# Interface substitutions in a minibinder against a YaeF/YiiX amidase

The target is a permuted papain-like amidase of the YaeF/YiiX (C92) family from Eubacteriales.

Target sequence: MKKIYIVTTFTGTFLSCLIRNISKTPYAHVSISLNENLRPMYSFGRLNPKTPIFAGFVEENINEGLYAIKTNTMCRVYSLMVTQKQYDKLRENIYNVSINRKQYAYDVKALVYLSVNKPRKKDYKYVCSNFVADMLQKSEINILDKESHQVRPNDFYDLDDLELEYEGLLSKYYEKDRVHNIEEVIKI

Starting binder sequence: NDDELMQAIFEAIAELAEAYPELRDEAIQKLFLVVNTEAGSDVDPEEFAALSDEDKREVLFELLEKFFERYNVSEENQAEMRRQAEKILSQ

A model of the two together, with the target as the first chain:
């Protein structure tokens, strides 16, 4: 059995504030990680917080990039026990998106449609929540009772299968005695 | 401060209003919420929702001008965003 991690965050970026205003949720972003150190967290979001370039597939790290700039980011870190087979499949599914990242884009239309409960599915397009849900579904990790394109960030709150490991400032996640080997990054 | 992201949001709201005419008032309210936030304005959403269509138009275009000034939006992008807002309002 292996642990995987689901992380919900709010960073106060333009996109995060927009999602919050549309979706009415305190946690506007969700990502998935393969290790306790959350290195990296995988999702769809803005590639660089200092450029106006649109969002896509991202590999995020605590206290780096966006999170180094938005040091007051609030988060919840959930864990989930999965089989080794499910873990390996999840890693492979994320890898396949990563190597084909140029084909993928952030689905701004899906964000707006989801806000009025009109979810849509479009090949090679994700918002953060349906990326995470799709990775779980394709890995036979069945913790959601919706199709992946219907999933919002707040659907991860208080799922029975998830254990809440941490809630607070993301920048404080690495306080001593919580995690080991902070420099370790899982390569996919 | 991303004009292209705002244009994509306006296009999505306009497309939503066209595809789902029963959601026209909600689409207008979503457009207002986005522009009100990005203009740095605090117009009351309930007061906006209660306005006539003509008064909603006036408020929205006033907020758009504040947004254009705040982010130094190009004349070309201003024209496109006005066109999209008018399309939503004329549903």
């Amino acid at each position: 059995m292996k642990k995987i991690y689901i992380v919900t965050t709010f960073t106060g970026t333009f996109l995060s504030c927009l999602i919050r205003n549309i979706s009415k949720t305190p946690y506007a972003h969700v990502s998935i990680s393969l290790n306790e150190n959350l290195r990296p967290m995988y999702s769809f979001g803005r590639l660089n917080p200092k450029t106006p370039i649109f969002a896509g597939f991202v590999e995020e790290n605590i206290n780096e990039g966006l999170y180094a700039i938005k040091t007051n980011t609030m988060c919840r870190v959930y864990s989930l026990m999965v089989t080794q087979k499910q873990y390996d499949k999840l890693r492979e599914n994320i890898y396949n998106v990563s190597i084909n990242r140029k084909q993928y884009a952030y689905d701004v239309k899906a964000l707006v449609y989801l806000s009025v409960n009109k979810p849509r599915k479009k090949d090679y397009k994700y918002v953060c929540s349906n990326f995470v849900a799709d990775m779980l579904q394709k890995s036979e990790i069945n913790i959601l009772d919706k199709e992946s394109h219907q999933v919002r960030p707040n659907d991860f709150y208080d799922l029975d299968d998830l254990e809440l490991e941490y809630e607070g400032l993301l920048s404080k996640y690495y306080e001593k005695d919580r995690v080991h080997n902070i420099e370790e990054v899982i390569k996919i | 401060n991303d004009d292209e992201l705002m244009q994509a949001i306006f296009e999505a709201i306009a497309e939503l209003a066209e595809a789902y005419p029963e959601l026209r008032d909600e689409a207008i309210q979503k457009l207002f919420l986005v522009v009100n936030t990005e203009a740095g304005s605090d117009v009351d959403p309930e007061e906006f929702a209660a306005l006539s269509d003509e008064d909603k138009r006036e408020v929205l275009f006033e907020l758009l001008e504040k947004f254009f000034e705040r982010y130094n939006v190009s004349e070309e992008n201003q024209a496109e965003m006005r066109r999209q807002a008018e399309k939503i309002l004329s549903q």

All structures and effects on binding described here are computational predictions, not measurements.

## 1. A12V

In the binder's first helix, A12 rests against target K109 and V112. A12V is predicted to weaken affinity greatly, so the starting sequence remains the working design. The variant cannot be placed reliably on the target, leaving its contacts unknown. A likely explanation is that this closely fitting site has room for a methyl group but not for a branched valine.

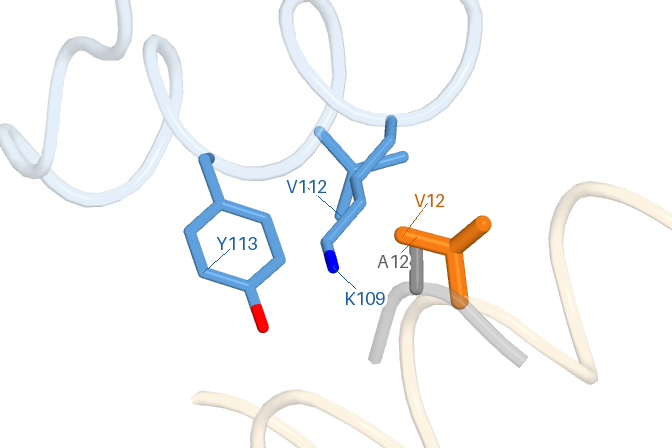
A12V beside target K109, V112 and Y113, with the old side chain in gray, the new one in orange and target residues in blue. Only one of the repeated predictions is pictured each time, with dashes for its possible hydrogen bonds; some don't hold up in repeat predictions, and the text doesn't count them.

## 2. D2N

Binder D2, at the start of the first helix, forms a salt bridge with target R46. The D2N variant shows improved predicted binding and becomes the working design.

The neutral N2 gives up the salt bridge and lies against target F14. Further along the helix, binder E11 gains a salt bridge to target K109, and binder A12 and L16 pick up target Y113 and V112, respectively, although binder E15 loses its packing against K109. Removing the charge may let the whole helix settle more favorably.

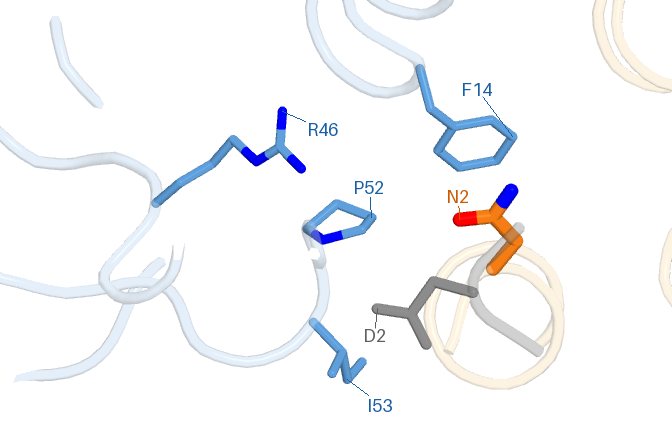
D2N with target F14, R46, P52 and I53.

## 3. E15A

Binder E15, in the first helix, makes a salt bridge to target K109 and a hydrogen bond to target Y113. With E15A in place, predicted binding falls, and the substitution is dropped.

Alanine only grazes those residues and can form neither bond. Binder L5, I9 and E11 also lose their respective contacts with target V108, V112 and K109, which suggests that the glutamate helps hold the rest of the helix in position.

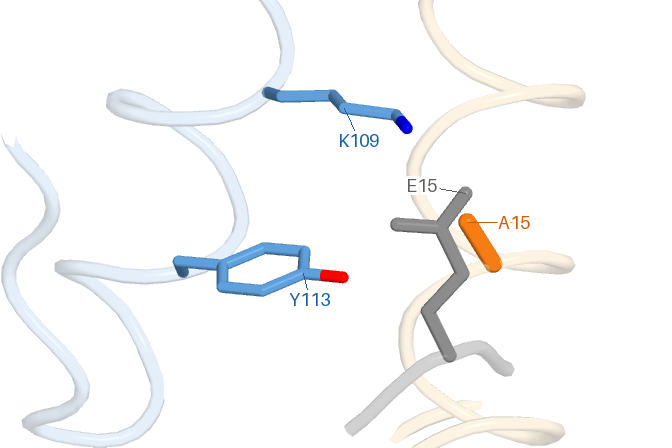
E15A with target K109 and Y113.

## 4. E15I

E15I replaces the same glutamate, the polar partner of target K109 and Y113, with a branched hydrophobic residue. The variant shows much poorer computed binding, so E15 stays. No dependable bound arrangement emerges. Isoleucine presumably suffers the same loss of polar bonds as alanine, and its bulk near the backbone may add a steric cost.

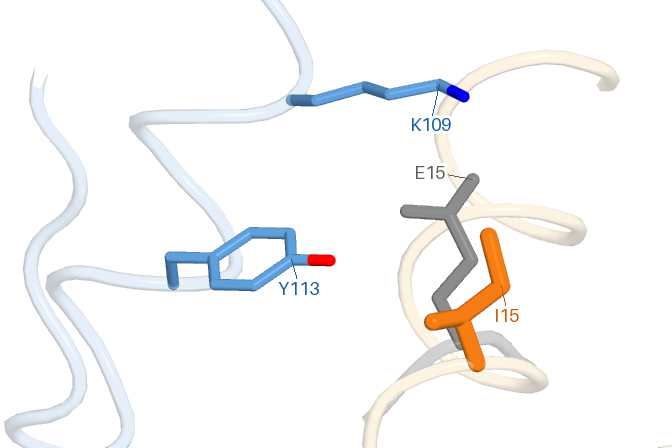
E15I with target K109 and Y113, the variant superimposed on the earlier design's pose.

## 5. I13V

Binder I13, in the first helix, contacts target V112. With I13V in place, the binder is expected to bind about as well as before, and the working design keeps isoleucine. The shorter valine scarcely reaches V112, and binder M6 loses its contact with target F14. Neither contact appears to be decisive.

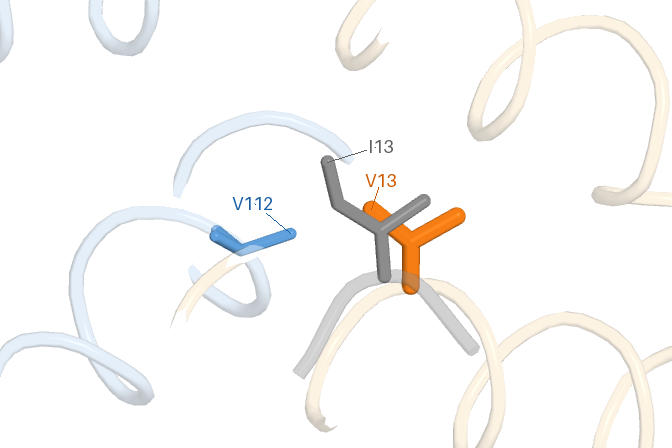
I13V with target V112.

## 6. E15K

E15K reverses the charge of the binder residue that bonds to target K109 and Y113. Following this substitution, the modelled complex shows severely impaired binding, and E15 is again retained.

The binder's placement is too uncertain to assign contacts. Repulsion between the new lysine and target K109 is plausible, on top of the lost salt bridge. Taken with alanine and isoleucine, the result points to a need for the carboxylate.

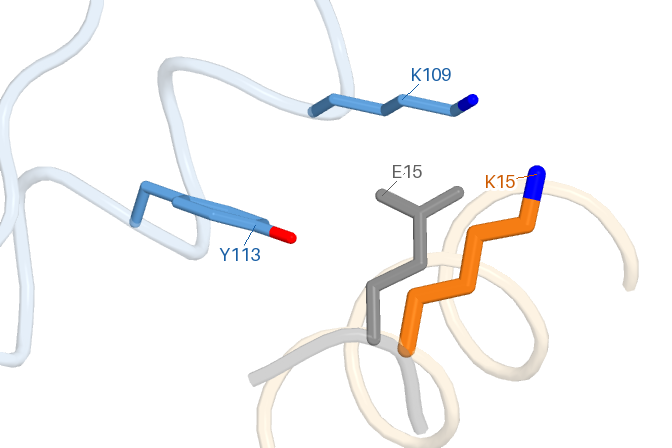
E15K with target K109 and Y113.

## 7. I13V+L23A+E26M

This design combines I13V, facing target V112, with substitutions further along the binder. L23, in the loop after the first helix, touches target V116 and K118, while E26, in the second helix, touches V116. I13V+L23A+E26M is predicted to leave affinity essentially as it is and is not carried forward.

A23 and M26 both maintain contact with V116, whereas V13 hardly meets V112. Position 23 loses K118, but binder E22 forms a salt bridge to it, and binder I9 loses target V108. These changes may offset one another, or each may matter little.

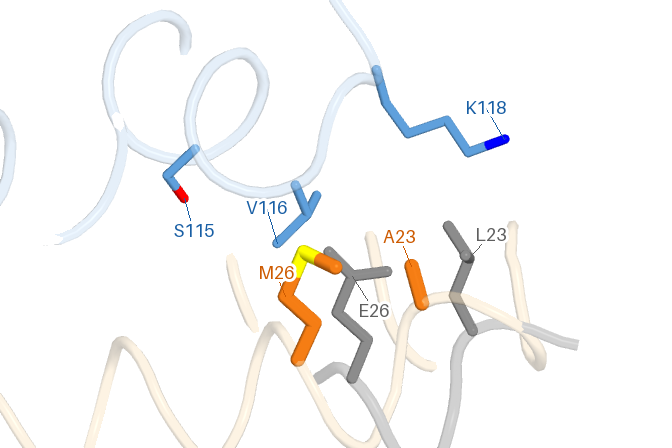
L23A and E26M with target S115, V116 and K118.

## 8. L5F+I13T+E15Q

All three substitutions lie in the binder's first helix, where L5 contacts target F14 and V108, I13 contacts target V112, and E15 bonds to target K109 and Y113. The L5F+I13T+E15Q variant shows sharply reduced predicted binding and is set aside.

F5 keeps V108 but exchanges F14 for target F54, and T13 only brushes V112. Q15 hydrogen-bonds to K109, without the salt bridge or the bond to Y113. Binder I9, E11 and A12 also lose their respective contacts with target L18, K109 and Y113. A penalty for neutralizing position 15 would fit the other variants there, but the larger residue at 5 and the polar one at 13 could also contribute.

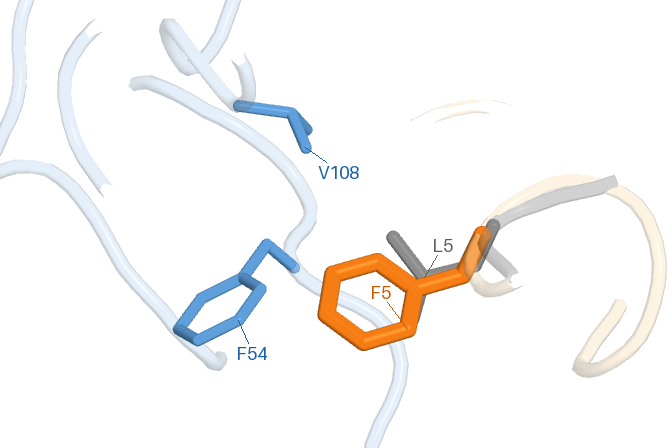
L5F with target F54 and V108, the earlier binder superimposed on the new pose.

## 9. A8E+T37L+E38A

Binder A8, in the first helix, sits against target V108. In the second helix, T37 touches and hydrogen-bonds to target N21, and E38 lies against target F14. With A8E+T37L+E38A in place, predicted binding rises substantially, and this becomes the working design.

L37 leaves N21 and nestles against target F14, C17 and L18, while E8 and A38 keep the partners of the residues they replace. Leucine plausibly covers this hydrophobic patch better than threonine, and alanine removes a charge from beside the F14 ring. The substitutions arrive together, however, so the gain cannot be assigned to any one of them.

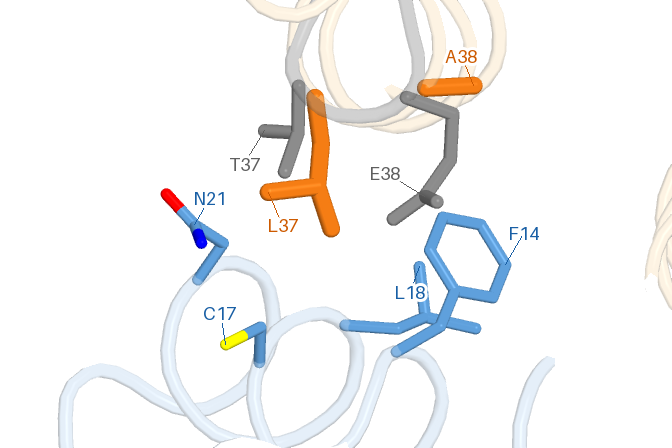
T37L and E38A with target F14, C17, L18 and N21.

## 10. L16V

Binder L16, late in the first helix, contacts target V112, Y113, V116 and K118. The L16V variant shows better computed binding and is adopted as the working design.

V16 retains only Y113 and V116, but binder I13 now packs against target V112 and binder E15 against target K109. The smaller side chain may allow the helix to approach more closely, so that its neighbors fit better even as its own reach shrinks.

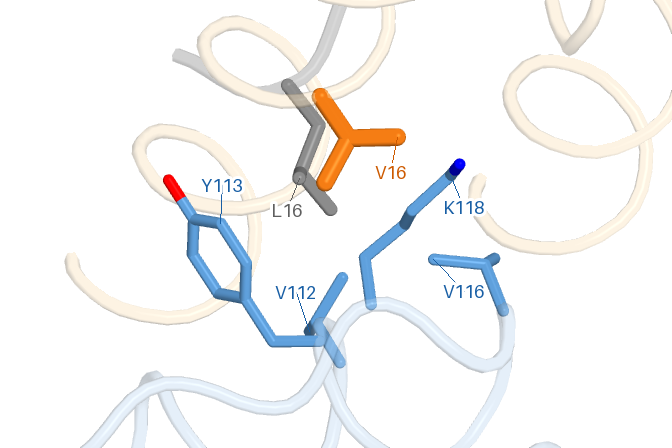
L16V with target V112, Y113, V116 and K118.

## 11. N1Y

The binder's terminal residue, N1, touches P52 in a target loop. With N1Y in place, the binder is expected to bind much as before, and N1 is kept. The tyrosine lies against target F14 instead, while binder N2 loses its contact with that ring. One contact seems simply to replace another.

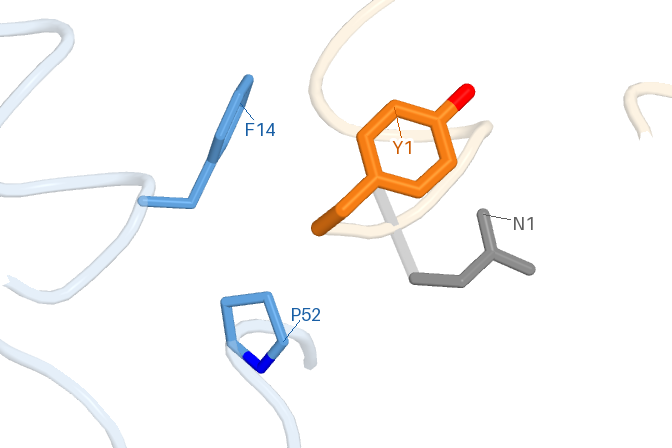
N1Y with target F14 and P52, the earlier binder superimposed on the new pose.

## 12. L37F

Binder L37, in the second helix, covers target F14, C17 and L18. Following L37F, the complex shows essentially unchanged predicted binding, so the working design retains leucine.

Phenylalanine covers the same patch and extends to target N21. Binder V34 also gains target I22, and binder Y71 gains target F14. The added contacts bring no evident benefit, perhaps because leucine already buries the most useful part of this surface.

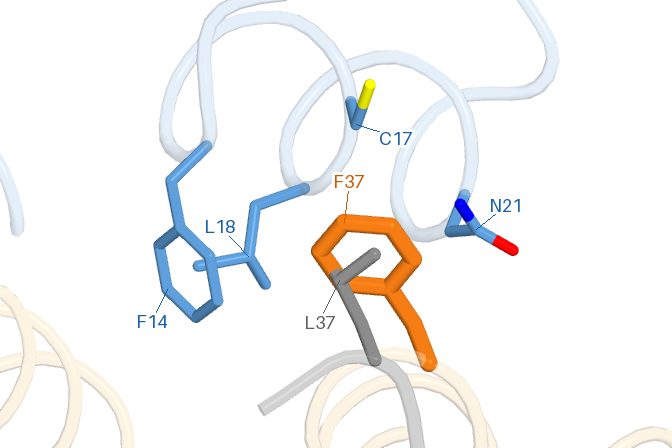
L37F with target F14, C17, L18 and N21.

## 13. E22L

Binder E22, in the loop between the first two helices, makes only glancing contact with target K118. E22L is predicted to leave affinity about where it is and is not adopted. The leucine finds no consistent partner on the target, as might be expected of a position at the rim of the interface.

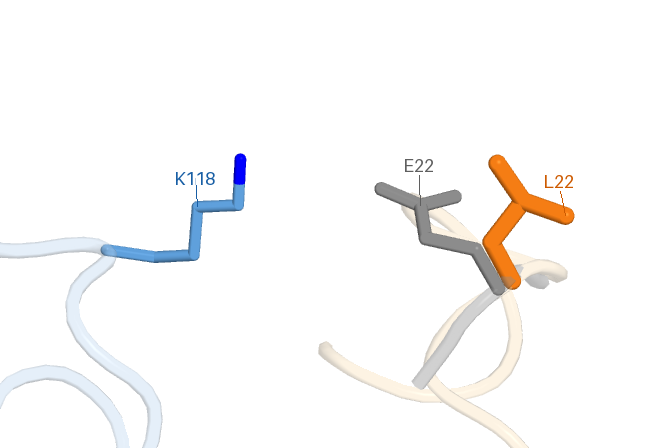
E22L with target K118.

## 14. M6L

Binder M6, in the first helix, leans on target F14. The M6L variant shows little change in modelled binding, and methionine stays. Leucine meets the same ring, suggesting that either of these similarly sized hydrophobic side chains can serve here.

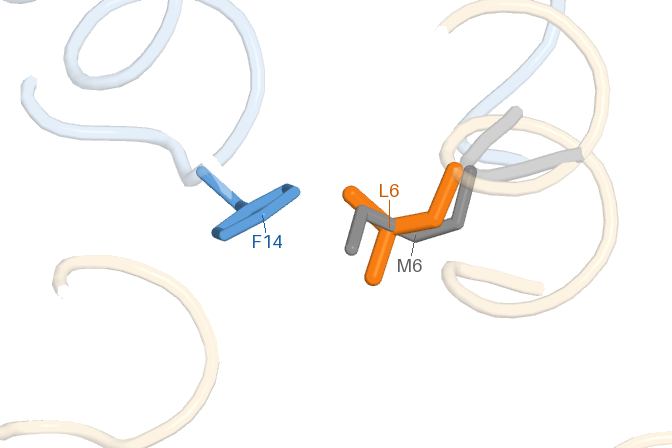
M6L with target F14.

## 15. N1R

N1R puts a long, positively charged side chain at the binder's terminus, where asparagine contacts target P52. With N1R in place, predicted binding stays roughly level, and the working design is unchanged. Arginine loses P52 and only skims target I53. As with tyrosine, the result implies that the terminal contact contributes little.

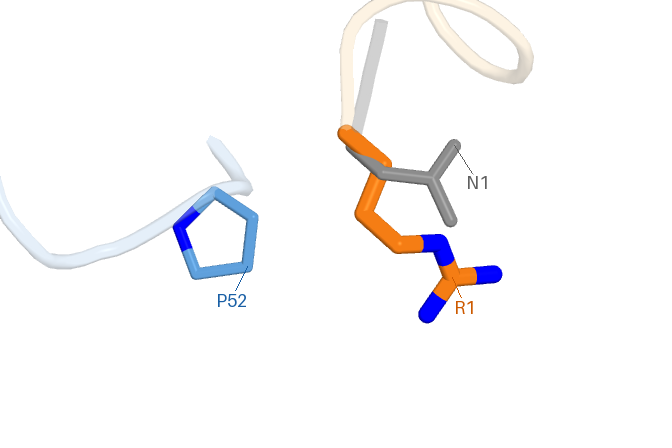
N1R with target P52.

## 16. Y20E

Binder Y20, in the loop after the first helix, lies against target K118. The Y20E variant shows poorer predicted binding, so tyrosine is retained.

Glutamate keeps the contact with K118 and adds a salt bridge, so the contacts alone do not explain the decline. An exposed ion pair may be worth less than an aromatic ring shielding the lysine's aliphatic chain.

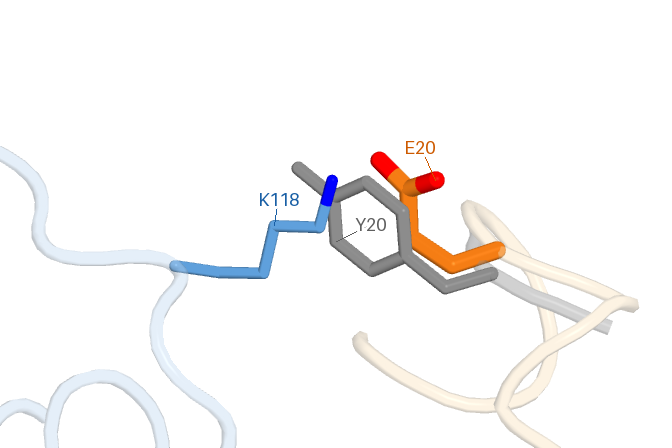
Y20E with target K118.

## The resulting binder and the target's preferences

The best design overall is design 10, which carries D2N+A8E+L16V+T37L+E38A. It is predicted to bind far better than the starting binder, and its interface is modelled with confidence.

Final binder sequence: NNDELMQEIFEAIAEVAEAYPELRDEAIQKLFLVVNLAAGSDVDPEEFAALSDEDKREVLFELLEKFFERYNVSEENQAEMRRQAEKILSQ

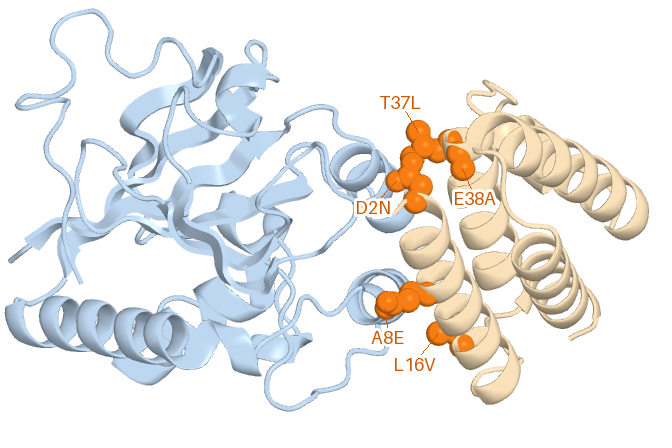
The final complex, with the target in pale blue, the binder in pale orange and side chains that differ from the start as orange spheres.

The predictions favor a binder that covers two hydrophobic helical surfaces of the target. Target F14, C17 and L18 are met by binder L5, M6, I9, V34, L37 and A38. Leucine and phenylalanine serve about equally at 37, as do methionine and leucine at 6, and the large gain comes from L37 together with E8 and A38. Nearby, neutral asparagine is preferred to aspartate at binder position 2.

The other surface, target V108, V112, Y113 and V116, lies mainly along the binder's first helix. Here the predictions favor compact side chains, with alanine at 12 and valine at 16. They also favor glutamate at 15, bonded to target K109 and Y113, and tyrosine at 20 against target K118. Binder positions 1, 22, 23 and 26 tolerate the substitutions tried, and position 13 accepts valine.

The changes to avoid, on these predictions, are added bulk at 12, loss or reversal of the negative charge at 15, and exchange of the ring at 20 for glutamate. An extra contact or salt bridge does not by itself improve computed binding to this target.